# Designing a nanobody against an ArsR family regulator

An aspartate on one of the target's helices sits at the centre of this binding site, with a methionine one turn away and a phenylalanine next door. The target is an ArsR family transcriptional regulator from Alphaproteobacteria, possibly just one domain of it, and the binder is a nanobody. Every structure and binding effect described here is a prediction, however plausible, and none has been measured.

Target sequence: MIWPVRQVATEKRRLEVLRYLASVGGYEANASLIKEHLRYVGVPTSGDELDACLMWLADFDLVIPRRFVYSANAGQSSELIVRVTETGRDVAQGYQAVPGIMQPDP

Starting nanobody: QVQLQESGGGLVQPGGSLRLSCAASGFTFSSTNMRWYRQAPGEEREFVAFIGKSTGWTNYADSVKGRFTISRDNGKNTLYLQMNSLKPEDTAVYFCVAAIAPGEYSWGQGTQVTVSS

Residues are numbered sequentially along each chain, not by an antibody scheme. The central aspartate is target D59. It forms a salt bridge with binder R35, hydrogen bonds with binder N33 and Y105, and lies against binder A99. Target M55 is covered by the binder's F47, F50, W57 and N59, with W57 also reaching target L54, P65 and L80. At the edges, binder K53 pairs with target D61, and binder P102 rests on target F60.

Each change is made to a nanobody residue in the working design, meaning the best so far, and is judged against that design.

## 1. R35→Y + F50→W + P102→E

The predicted effect of R35→Y + F50→W + P102→E is strongly negative. The model finds no reliable pose, so only the old contacts can guide us.

Tyrosine cannot reproduce the salt bridge from R35 in CDR1 to target D59. Tryptophan adds bulk over target M55, and glutamate brings a negative charge to target F60, beside an already acidic surface. Any of these could be responsible.

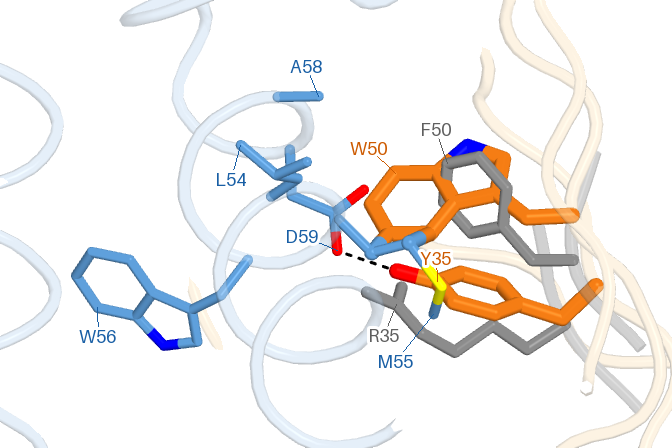
R35→Y and F50→W near target M55 and D59, with old side chains in gray, new ones in orange and target residues in blue. Each close-up shows one of several predicted models, with close polar atoms joined by dashes; the text follows the consensus of the predictions, so the two can differ.

## 2. A99→T

A99→T is predicted to be tolerated, ranking about level with the working design, which stays as it is.

This CDR3 alanine lies against target D59. Threonine keeps that contact and adds a hydrogen bond, as a hydroxyl beside a carboxylate readily can. A new hydrogen bond need not be a net gain, since both partners must give up water to form it.

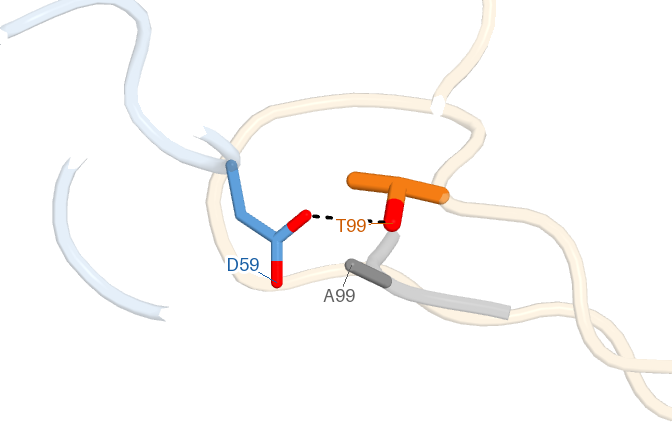
A99→T beside target D59.

## 3. F50→V + W57→M + Y105→M

With F50→V + W57→M + Y105→M, the nanobody is much less likely to bind, by the model. No dependable complex emerges.

Three aromatic rings go at once. In CDR2, F50 covered target M55 and W57 spanned the surrounding nonpolar patch, while Y105 in CDR3 donated a hydrogen bond to target D59. The smaller replacements probably cover less surface, and methionine offers no equivalent donor.

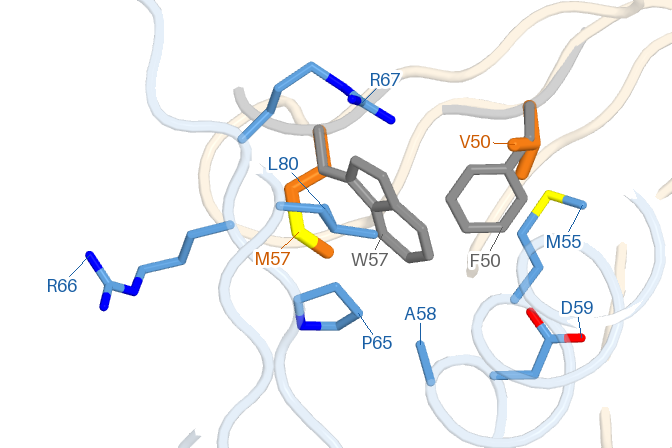
F50→V and W57→M laid onto the earlier design's pose, near target M55, P65 and L80.

## 4. P102→T

P102→T ranks worse than the working design.

Proline and threonine both lie against target F60, so the contacts alone do not explain the drop. Proline restrains a loop and presents a nonpolar ring to an aromatic partner, and threonine may do both jobs less well.

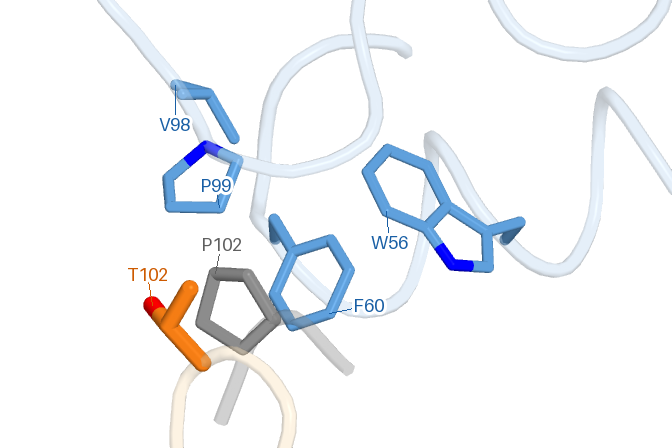
P102→T near target W56 and F60.

## 5. A99→Y

A99→Y is predicted to be severely damaging. This one change leaves the model unable to place the nanobody with confidence.

Alanine sat directly against target D59, and threonine fitted there too. The likely inference is that a large, rigid ring has no room among the binder side chains gathered around that aspartate.

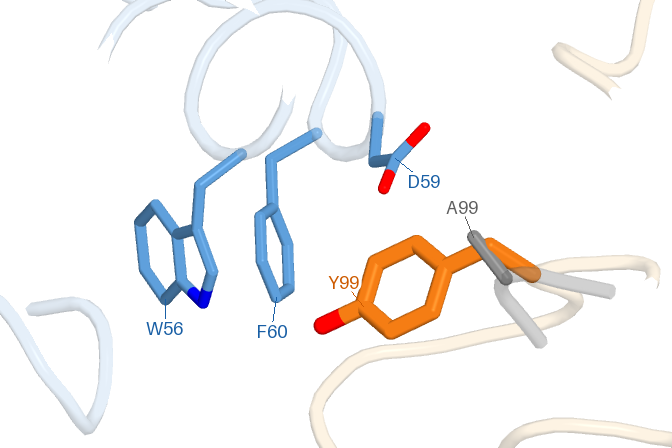
A99→Y near target W56, D59 and F60.

## 6. A99→L + A101→R + E104→V

The CDR3 combination A99→L + A101→R + E104→V is predicted to be harmful.

Leucine still touches target D59, but offers its charge no polar partner. A101 only grazed target F60, and the arginine replacing it finds no lasting contact. Position 104 stays off the target before and after. Making the loop more positive thus yields no new salt bridge, though the loss cannot be assigned to one change.

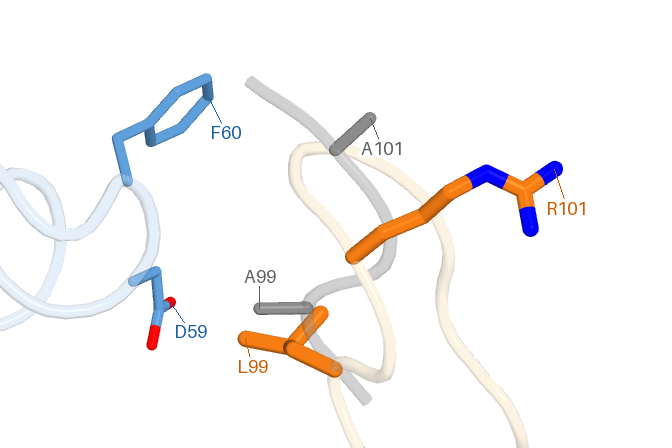
A99→L and A101→R near target D59 and F60.

## 7. F50→Y + N59→I + P102→Y

F50→Y + N59→I + P102→Y is predicted to be harmless, with no real gain, and is not carried forward.

Each new side chain inherits the old contacts: Y50 on target M55, I59 on target D51 and M55, and Y102 on target F60. Keeping a ring at binder positions 50 and 102 may preserve the packing, although opposing effects could also be cancelling.

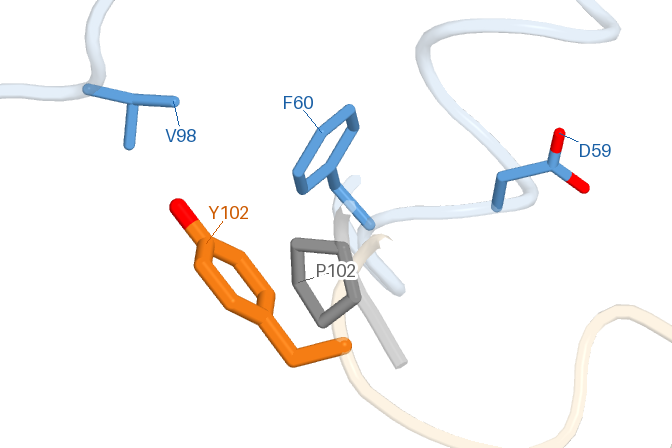
P102→Y near target F60 and V98, with the old binder laid onto the new pose.

## 8. F50→M + W57→F + Y105→F

F50→M + W57→F + Y105→F ranks far worse. The prediction does not settle on a trustworthy pose.

These changes look conservative, but each removes something. Methionine lacks the flat face that F50 laid on target M55, and phenylalanine is smaller than the tryptophan that stretched from target L54 to L80. Y105→F deletes the hydroxyl that bonded to target D59. Hydrophobic character alone seems insufficient for this set of positions.

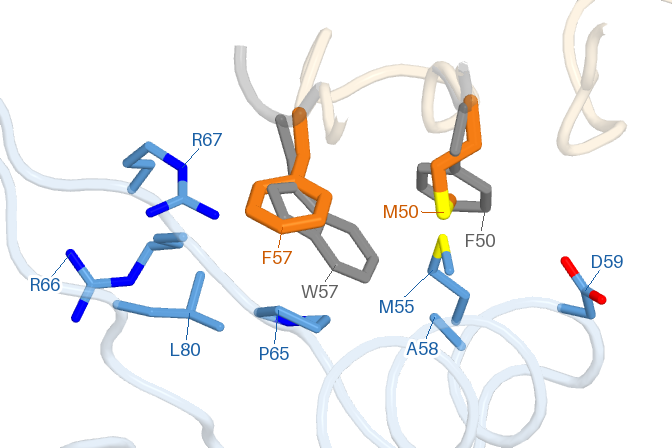
F50→M and W57→F laid onto the earlier design's pose, near target M55, P65 and L80.

## 9. F50→Q + A101→N + G103→L

For F50→Q + A101→N + G103→L, the predicted effect is negative.

Glutamine still meets target M55, and binder R35 now touches that residue and hydrogen bonds to its backbone. However, binder W57 loses target L80, and binder N59 loses target D51. In CDR3, N101 brushes target F60 as alanine did, while position 103 trades slight contact with F60 for slight contact with target P99. Looser CDR2 packing may outweigh the new bond.

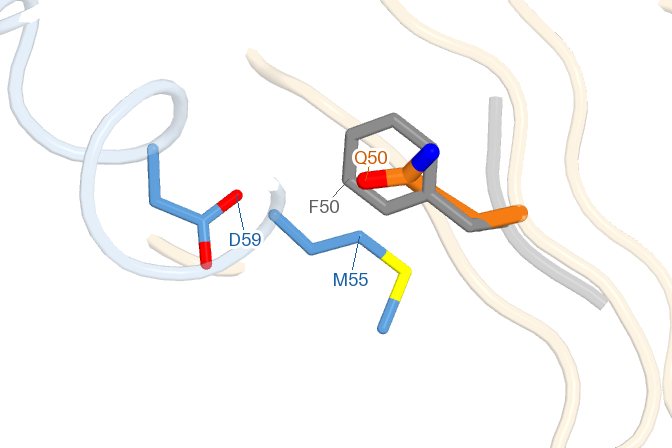
F50→Q near target M55 and D59.

## 10. R35→H + F50→E + A101→V

R35→H + F50→E + A101→V is predicted to be very harmful.

Histidine reduces the salt bridge with target D59 to a hydrogen bond and packing. E50 still touches target M55, but puts a negative charge close to D59. Together these probably make the aspartate harder to bury. V101, like alanine, only skims target F60.

The pose also shifts. Binder A99 and Y105 gain contact with target F60, while binder W57 leaves target L54 and binder N59 leaves target D51 and M55.

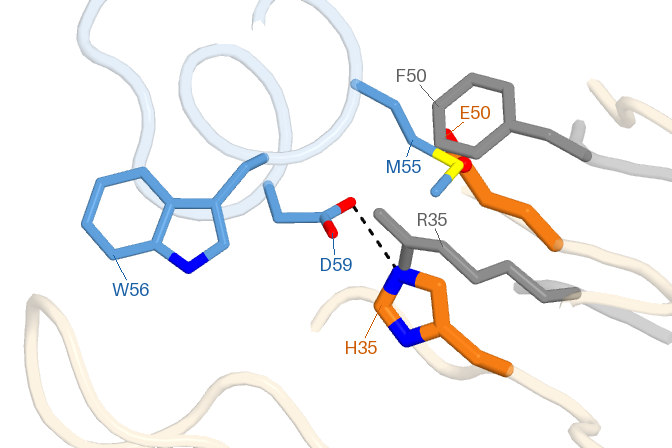
R35→H and F50→E near target M55 and D59.

## 11. A99→N

A99→N is predicted to be advantageous, and this becomes the working design.

Asparagine lies against target D59 as alanine did, with no new hydrogen bond, so the contacts do not account for the gain. A compact amide may fill this polar space well without the bulk of tyrosine. Polarity cannot be the whole answer, because threonine brought no improvement.

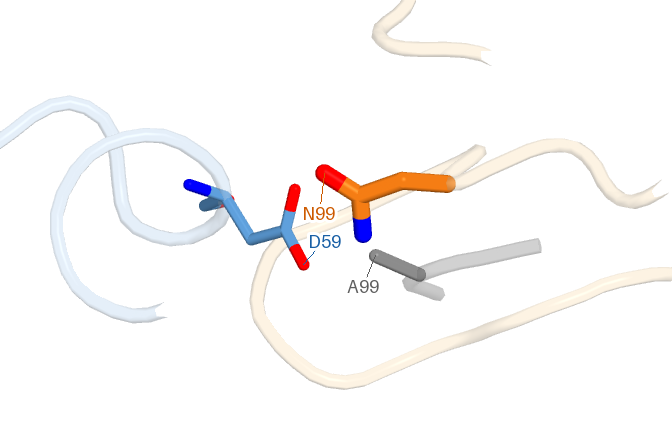
A99→N beside target D59.

## 12. F50→S + P102→G + G103→S

By the model, F50→S + P102→G + G103→S makes binding far less likely. No convincing pose remains.

Serine strips the ring from target M55, and glycine removes the side chain that met target F60. G103, which lightly touched target D59 and F60, gains a side chain. Lost packing and an altered CDR3 shape are both plausible causes.

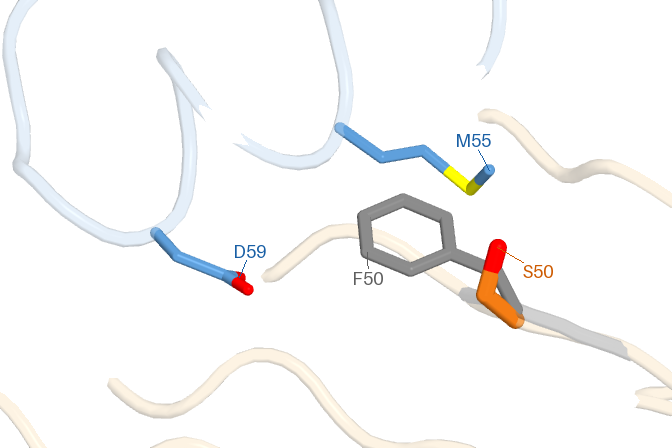
F50→S laid onto the earlier design's pose, near target M55 and D59.

## 13. F50→Q + N59→Y + N99→D

F50→Q + N59→Y + N99→D is predicted to be highly damaging, and the model cannot dock it reliably.

N99→D keeps the side chain's shape but would set a carboxylate against target D59, making repulsion a natural suspect. It is not the only one, since F50→Q removes a ring from target M55 and N59→Y adds bulk by target D51 and M55.

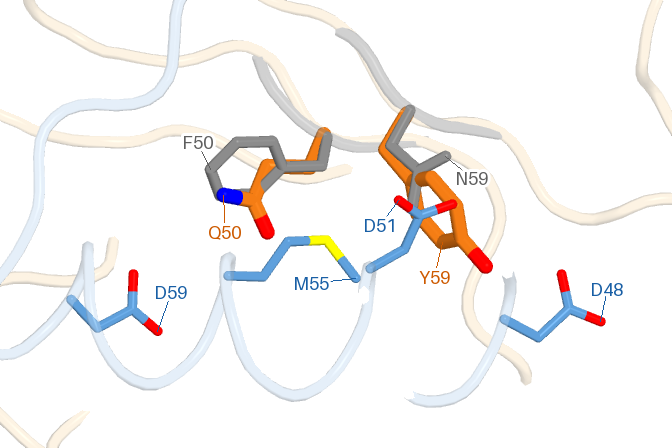
F50→Q and N59→Y laid onto the earlier design's pose, near target D51, M55 and D59.

## 14. N33→A + F50→Y + N59→K

N33→A + F50→Y + N59→K ranks below the working design.

The lysine keeps the old contacts with target D51 and M55 and adds salt bridges to target D48 and D51. Y50 stays on target M55, binder P102 reaches target D61, and binder G103 gains a backbone hydrogen bond to target D59.

Against these gains, alanine at 33 loses the CDR1 hydrogen bond to target D59 and hardly reaches it. That central bond may be worth more than salt bridges at the rim, though N33→A is not tested alone.

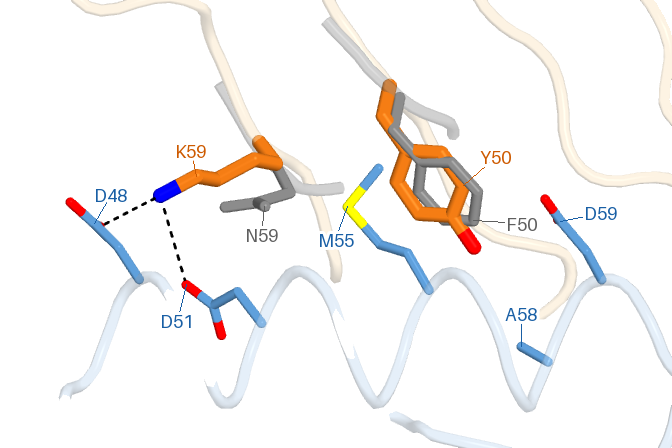
F50→Y and N59→K near target D48, D51 and M55.

## 15. S54→E

The predicted effect of S54→E is neutral, so the working design is unchanged.

This CDR2 serine had no stable contact with the target. The longer glutamate just reaches target I64, P65 and R66, but forms no salt bridge with the arginine. The position probably stays mostly in solvent, where a charge costs and gains little.

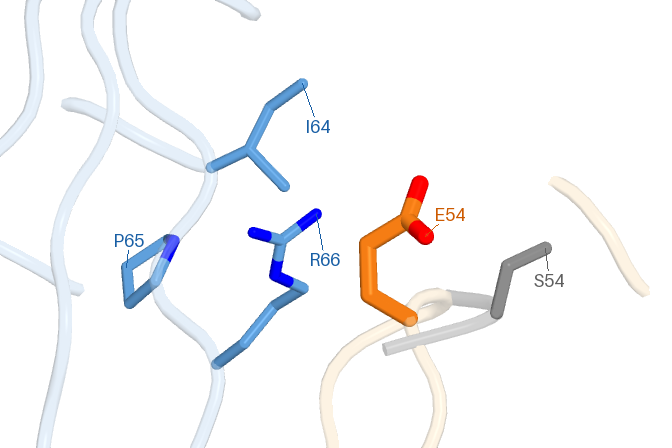
S54→E near target I64, P65 and R66.

## 16. G52→H + S54→E + Y105→H

G52→H + S54→E + Y105→H is predicted to be very helpful, and it becomes the working design.

Glycine at 52 made no persistent contact, whereas histidine lays its ring against target P65. Nearby, binder T55 also comes onto P65, and binder W57 gains target D51. E54 merely grazes target I64. H105 keeps the hydrogen bond to target D59, without the packing that tyrosine supplied.

Since S54→E alone was neutral, the gain probably involves one or both histidines. The fuller cover of target P65 is an attractive explanation, but no variant separates their contributions.

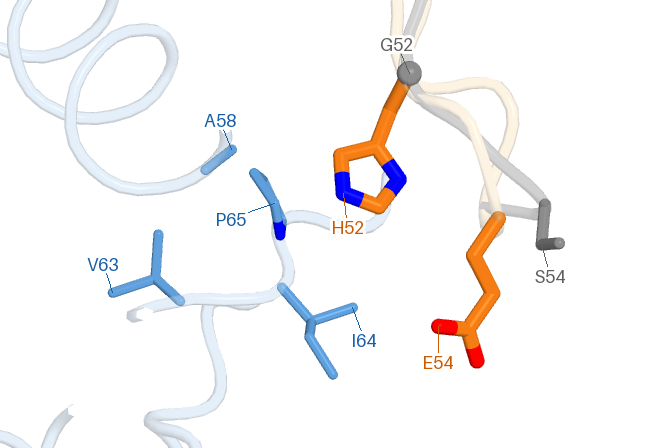
G52→H and S54→E near target I64 and P65.

## What the predictions favor

The best design overall is design 16, which carries G52→H + S54→E + A99→N + Y105→H. It ranks far above the starting nanobody and has a confidently predicted interface.

Final nanobody: QVQLQESGGGLVQPGGSLRLSCAASGFTFSSTNMRWYRQAPGEEREFVAFIHKETGWTNYADSVKGRFTISRDNGKNTLYLQMNSLKPEDTAVYFCVANIAPGEHSWGQGTQVTVSS

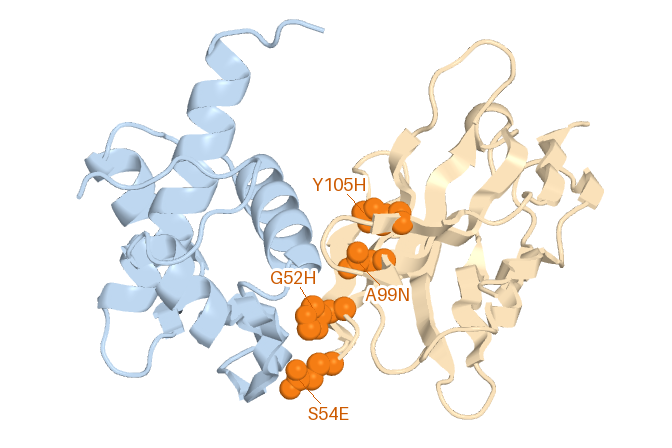
The whole final complex, with the target in pale blue, the binder in pale orange and side chains that differ from the start as orange spheres.

Around target D59, the predictions favor a positive charge and hydrogen-bond donors, supplied by binder R35, N33 and H105. Binder position 99 does best with a compact asparagine, while alanine and threonine are workable.

Over target M55 and its nonpolar neighbours, the favored designs keep binder F47 and W57, with phenylalanine or perhaps tyrosine at 50. The best design extends onto the target's strand, where binder H52 and T55 cover P65 and T55 hydrogen bonds to its backbone. At the rim, binder K53 and K65 pair with target D61 and D48, and binder P102 suits target F60 better than threonine does.

The predictions argue against a bulky ring at binder position 99 and, from combined changes only, against negative charge near target D59, losing that aspartate's polar partners, or shrinking the aromatic cover of target M55.